User: The target is a response regulatory domain-containing protein from Chloroflexota.

Target sequence: MSIQKPPMDRTRIVIVDDQRELADMLSHVLTDEGYDVTVCSDGREAMRCVKDKQPAALILDVMMPETDGFEVLRQLRNDPAGRKLPVVLMSAAWRSHEKQRHIGTTLDIAPTVVLPKPFELAELDRCLRQLGVAPHQIA

Starting binder sequence: MRRRRRRRRIRRLLRRALRFLRRFRRQRGGNGDDDDDEEILAQMLVIFRNMVRRLQRADEEEEQ

Expert: Every structure and binding outcome here is a computer prediction, not a measurement.

User: With the starting binder as the reference, assess whether F20L/F24Q/Q43T damages binding.

Expert: It does; predicted binding suffers badly. In the reference, binder Phe20 rests against target Glu21, and Phe24 has no steady partner. Binder Gln43 lies against target Leu22, Pro118 and Phe119 and hydrogen-bonds to the Phe119 backbone. Threonine may be too short for that bond, but the variant has no reliable modelled position, so its contacts are unknown.

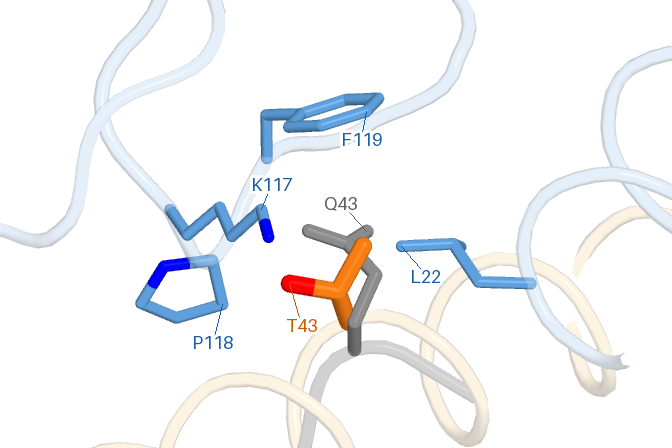
Binder replacement Q43T beside target Leu22, Lys117, Pro118 and Phe119, with the old side chain gray, the new one orange and target residues blue. Only one of the repeated predictions is pictured each time, with dashes for its possible hydrogen bonds; the text goes by what most predictions agree on, which may be fewer bonds.

User: Is F24Q/Q43T a poorer binder than the reference?

Expert: Yes, it is predicted to be poorer, and again its placement is uncertain. Keeping binder Phe20 softens the loss, suggesting that F20L hurts in this combination. The remaining drop could come from either replacement.

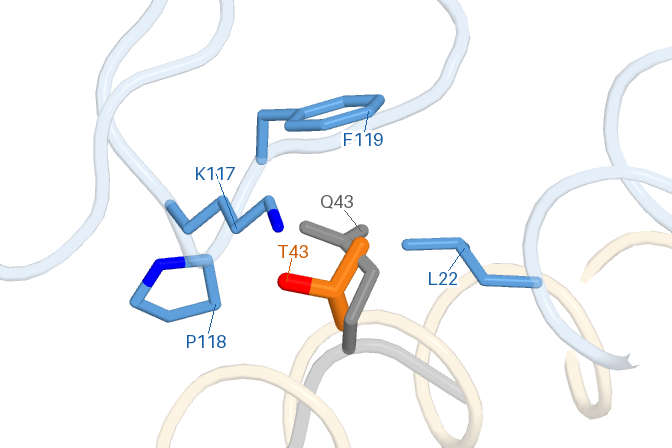
Binder replacement Q43T with target Leu22, Lys117, Pro118 and Phe119.

User: Give a verdict on I40Q/M44W/I47L: tighter, looser or the same?

Expert: Looser, by prediction. All three sit on the binder's second helix, where Ile40 meets target Gln19, Met44 meets Leu22 and Met25, and Ile47 meets Met25 and Leu121. Bulky tryptophan might crowd this largely nonpolar patch, but no dependable complex emerges to show it.

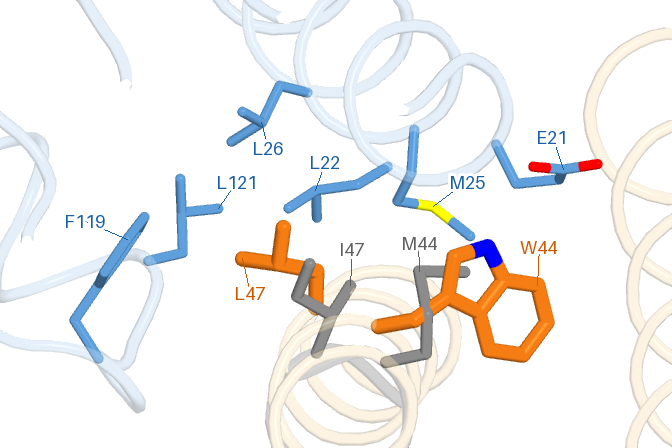
Binder replacements I47L and M44W with target Glu21, Leu22, Met25, Leu26, Phe119 and Leu121.

User: Does R9S/I47E/R54I damage binding?

Expert: It does; computed binding falls sharply, with no trustworthy placement. The design gives up the salt bridges from binder Arg9 to target Asp32 and from binder Arg54 to target Glu33 and Asp125. It also puts a charge where Ile47 touches nonpolar target Met25 and Leu121. Any of these could be costly.

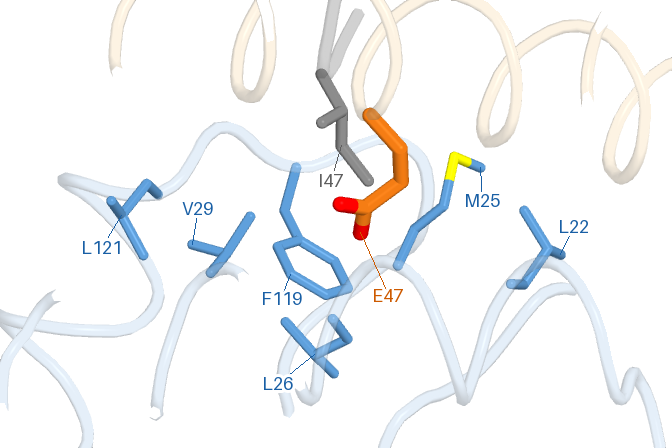
Binder replacement I47E with target Leu22, Met25, Leu26, Val29, Phe119 and Leu121.

User: Does R9H/A42Y/Q43L bind more poorly than the reference?

Expert: Yes, far more poorly in the prediction. Histidine is a short, mostly neutral substitute for binder Arg9 opposite target Asp32, and leucine cannot make Gln43's side-chain hydrogen bond. Tyrosine adds bulk where binder Ala42 only grazes target Pro118. With the binding geometry unresolved, these remain possible causes.

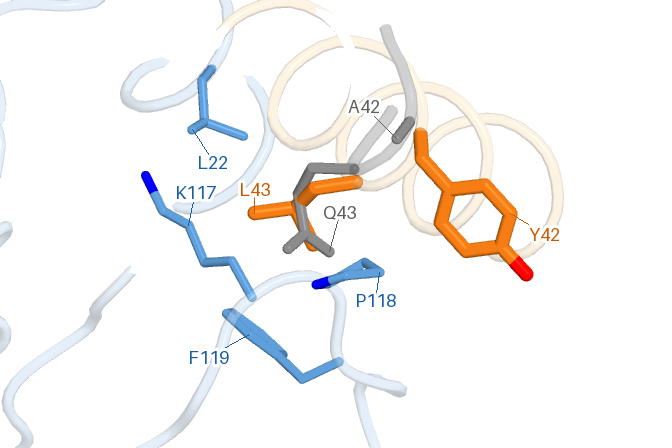
Binder replacements Q43L and A42Y with target Leu22, Lys117, Pro118 and Phe119.

User: Is R16F/V46W tighter, looser or the same?

Expert: Much looser, as modelled. Binder Arg16 leans on target His28 and hydrogen-bonds to it, while binder Val46 touches target Glu120. Large aromatic rings may suit these polar partners poorly, though the variant cannot be placed well enough to tell.

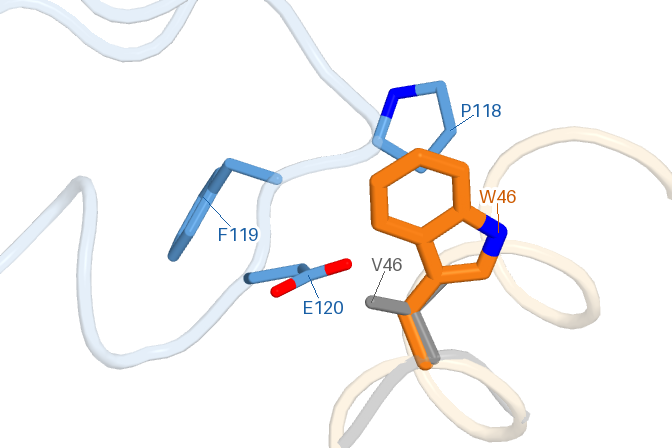
Binder replacement V46W with target Pro118, Phe119 and Glu120.

User: Assess whether R16M/V46N/R49F harms binding.

Expert: It does; predicted binding suffers. Binder Met16 contacts target Asp24 and Met25, while binder Arg12 takes over the hydrogen bond to His28. Binder Asn46 gains a hydrogen bond to the target's Phe119 backbone. However, binder Phe49 finds no steady partner where arginine paired with target Glu120, and that lost salt bridge may outweigh the gains.

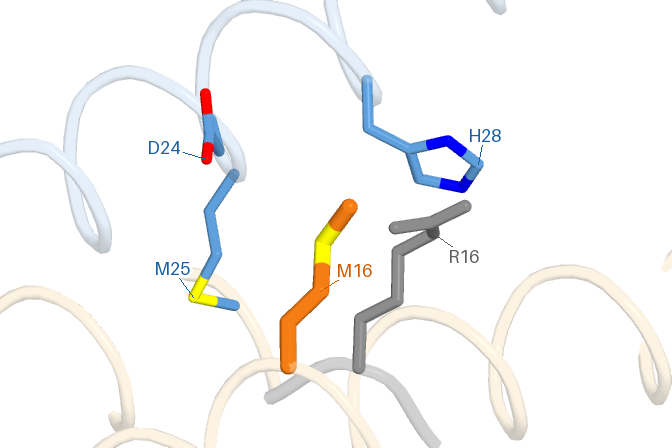
Binder replacement R16M with target Asp24, Met25 and His28.

User: Is R16F/M51S/R54F a poorer binder than the reference?

Expert: Yes, it is expected to be far poorer. The design removes binder Arg16's hydrogen bond and Arg54's salt bridges, and shrinks Met51, which touches target Leu121. No credible arrangement emerges. Both designs containing R16F fare badly, but neither isolates it.

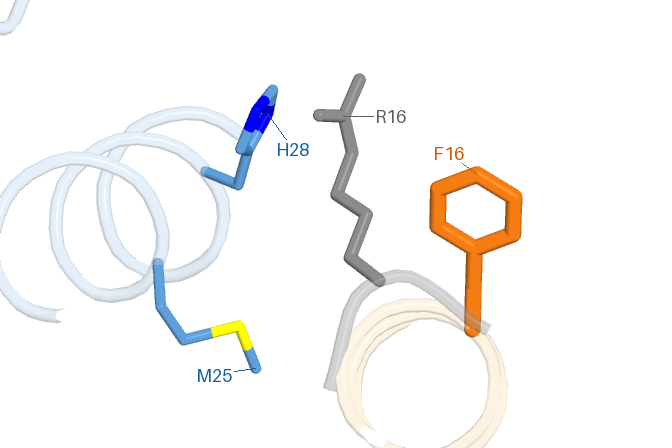
Binder replacement R16F with target Met25 and His28.

User: What is the verdict on F20L/N50S/R54K?

Expert: Tighter, in the prediction, so this becomes the reference. Binder Leu20 reaches target Asp24 and Met25 as well as Glu21, and binder Phe24 now meets Glu21 too. Binder Ser50 still touches target Leu121 but lacks asparagine's hydrogen bonds to Glu120 and the Leu121 backbone. Binder Lys54 keeps only the salt bridge to target Glu33, and both it and Met51 lose contact with Leu121. A closer fit along the first helix may offset these losses, although F20L's earlier showing suggests its value depends on context.

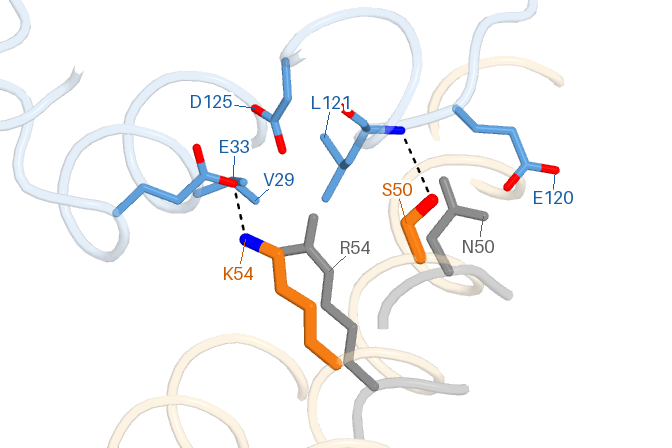
Binder replacements R54K and N50S with target Val29, Glu33, Glu120, Leu121 and Asp125.

User: Does L20S/L21F/K54M weaken binding?

Expert: It does; modelled binding drops. Binder Ser20 keeps target Glu21 and Met25 but loses Asp24, and binder Phe21 lacks leucine's steady contact with Met25. Binder Met54 merely brushes target Leu121, with no charge to offer Glu33. Both thinner coverage of Met25 and the missing salt bridge plausibly contribute.

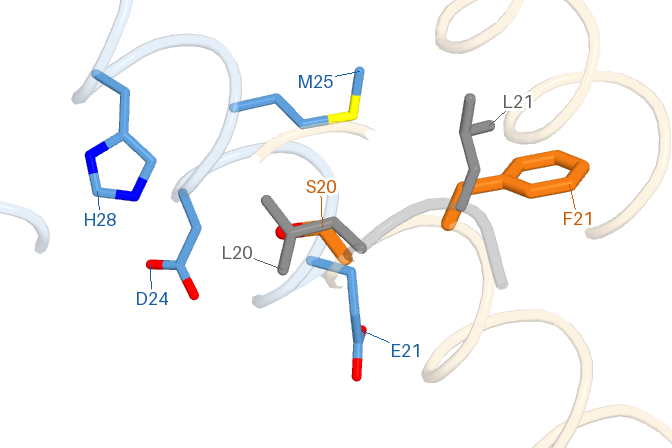
Binder replacements L20S and L21F with target Glu21, Asp24, Met25 and His28.

User: Is F24Q/E39I/S50N poorer than the reference?

Expert: Yes, much poorer by prediction. Binder Gln24 loses target Glu21. Binder Ile39 still touches target Ala92 and Lys117 but cannot form glutamate's salt bridge to the lysine, and Asn50 contacts Leu121 without recovering its hydrogen bonds. Elsewhere, binder Arg9 and Leu13 let go of target Asp32, and Arg16 trades His28 for a salt bridge to Asp24. New contacts from binder Ala42 to target Pro118 and from Met51 to Met25 apparently do not compensate.

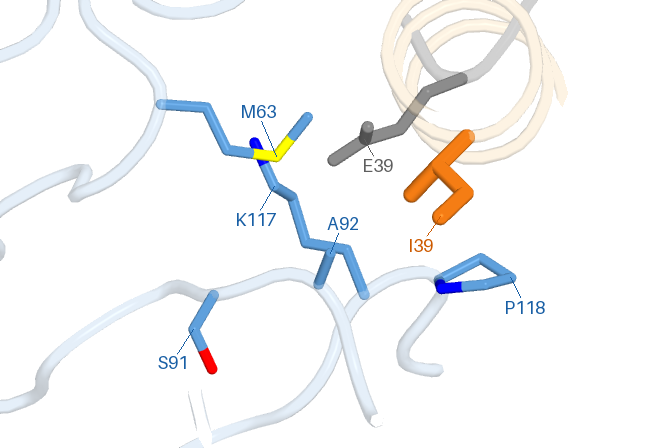
Binder replacement E39I with target Met63, Ser91, Ala92, Lys117 and Pro118.

User: Give a verdict on A17M/A42M.

Expert: Tighter, as computed, and both replacements carry forward into the new reference. Binder Met17 keeps alanine's contact with target Met25, while binder Met42 settles against target Pro118, which alanine hardly reached. Long, flexible, nonpolar side chains probably fill space over these hydrophobic residues, though their separate contributions are unknown.

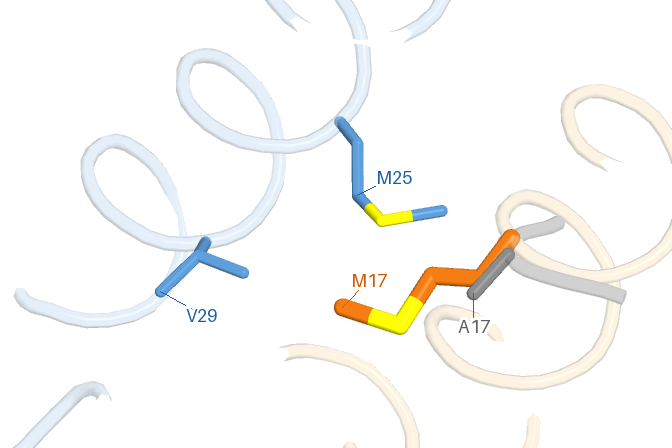
Binder replacement A17M with target Met25 and Val29.

User: Assess whether R23F/E39Y damages binding.

Expert: It does; predicted binding suffers heavily, and the binder's position becomes uncertain. In the current reference, binder Arg23 only skims target Glu21 and Asp24, and Glu39 only skims Ala92 and Lys117. Such light contacts do not explain the drop, although both replacements remove a charge near oppositely charged target residues.

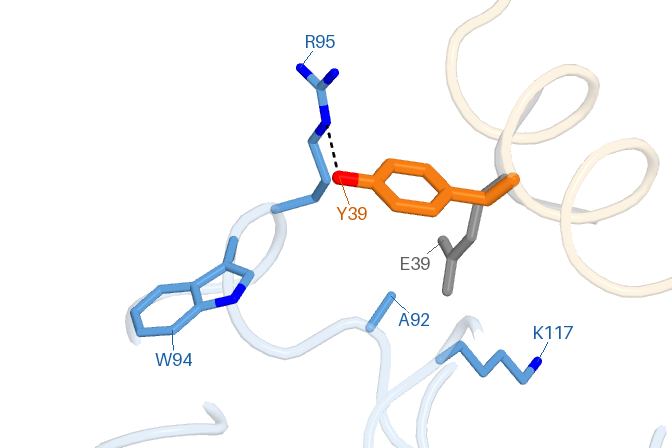
Binder replacement E39Y with target Ala92, Trp94, Arg95 and Lys117.

User: Is L13W/M17I/E39F a poorer binder than the reference?

Expert: Yes, far poorer in the model. Binder Leu13 lies across target His28, Val29 and Asp32, whereas tryptophan sits against Asp24, Met25 and His28. Binder Ile17 scarcely reaches Met25, Arg16 loses His28, and Leu20 loses Asp24 and Met25. Binder Phe39 gains contact with target Ala92 and Trp94, but the first helix seems to be dislodged, perhaps by tryptophan's bulk.

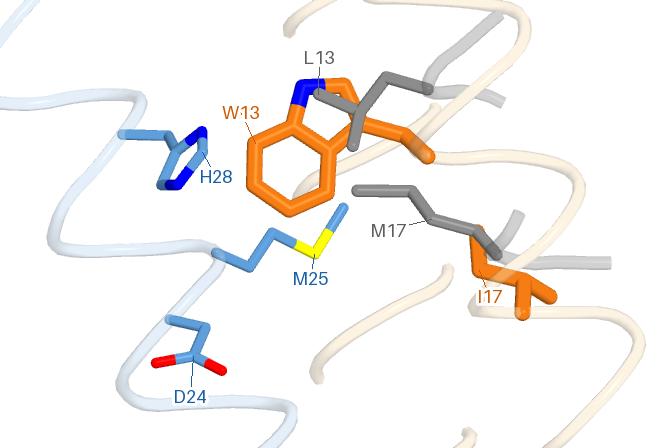
Binder replacements L13W and M17I with target Asp24, Met25 and His28, the old binder overlaid on the new pose.

User: Is R23A/E39T/Q43T tighter, looser or the same?

Expert: About the same by prediction, so the reference stays. Binder Ala23 grazes target Glu21, and Thr39 rests on Lys117. Binder Thr43 keeps target Pro118 and Phe119 but loses Leu22 and the backbone hydrogen bond. Binder Ile40 picks up Leu22, Met17 gains Val29, and Ile47 exchanges Leu26 and Leu121 for Phe119. These shifts may balance out, so Gln43's bond appears dispensable in this setting.

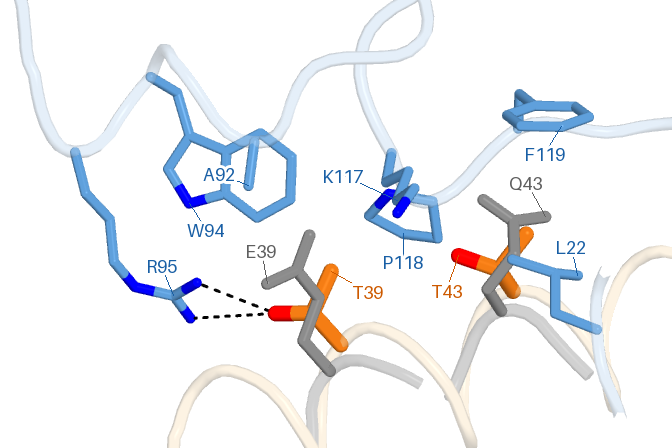
Binder replacements Q43T and E39T with target Leu22, Ala92, Trp94, Arg95, Lys117, Pro118 and Phe119.

User: Does D36R/I47L/D59E damage binding?

Expert: It doesn't; predicted binding improves, and this becomes the reference. Binder Asp36 has no steady partner, but arginine there forms a salt bridge with target Asp18, hydrogen-bonds to the Met63 backbone and lies against Pro65. Binder Leu47 keeps target Met25 and Leu26 while losing Leu121, and Met17 gains Val29. Position 59 stays out of steady contact. A long, positive side chain reaching a new acidic partner is the likeliest explanation, though D36R is not tested alone.

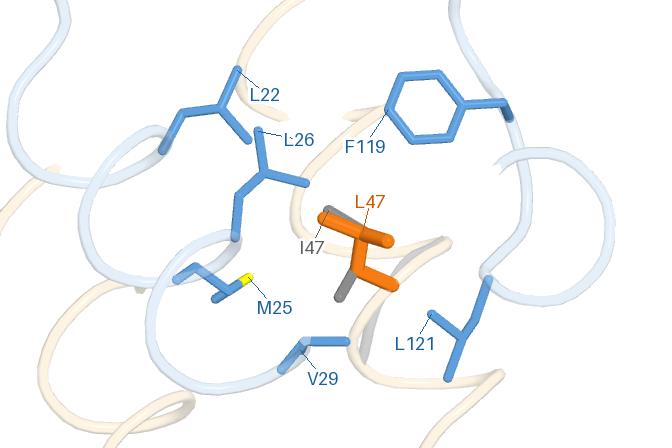
Binder replacement I47L with target Leu22, Met25, Leu26, Val29, Phe119 and Leu121.

User: Which design is best overall?

Expert: That last one, which carries A17M/F20L/D36R/A42M/I47L/N50S/R54K/D59E. It is predicted to bind far better than the start, and its interface is modelled with confidence.

Final sequence: MRRRRRRRRIRRLLRRMLRLLRRFRRQRGGNGDDDRDEEILMQMLVLFRSMVRKLQRAEEEEEQ

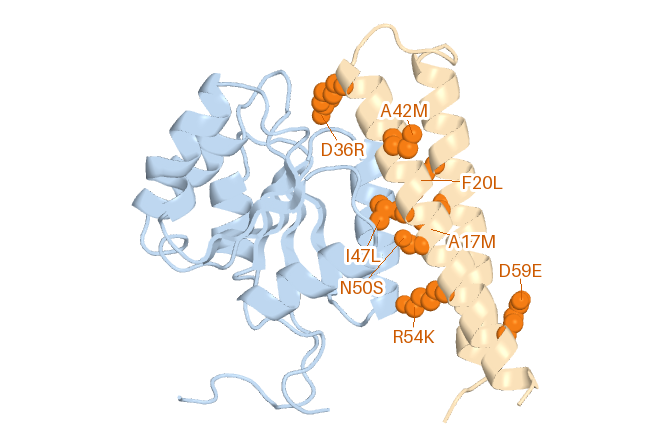
The whole final complex, with the target pale blue, the binder pale orange and side chains that differ from the start shown as orange spheres.

User: What does this target want from a binder?

Expert: The predictions favor a nonpolar core of medium-sized side chains from both helices. Binder Met17, Leu20, Leu21, Met44 and Leu47 surround target Met25, while Leu13, Met17 and Met51 cover Val29. Binder Phe24 and Ile40 extend the contact to target Gln19. Along the target's loop, binder Met42 covers Pro118, and Gln43 and Ser50 hydrogen-bond to the backbone of Phe119 and Leu121, though threonine at 43 is tolerated in one combination.

Around that core, they favor positive charges facing the target's acidic residues: binder Arg9 with Asp32, Arg36 with Asp18, Arg49 and Arg53 with Glu120, and Lys54 with Glu33. Binder Arg16 is also worth keeping against target His28.

Designs fare worse when they remove the charge at binder positions 9, 49 or 54, put one at 47, place glutamine at 24, or introduce aromatic rings at 13, 16, 21, 23, 39, 42, 44 or 46. Every such replacement comes with others, so these are patterns to avoid in the predictions, with no single residue shown to be responsible.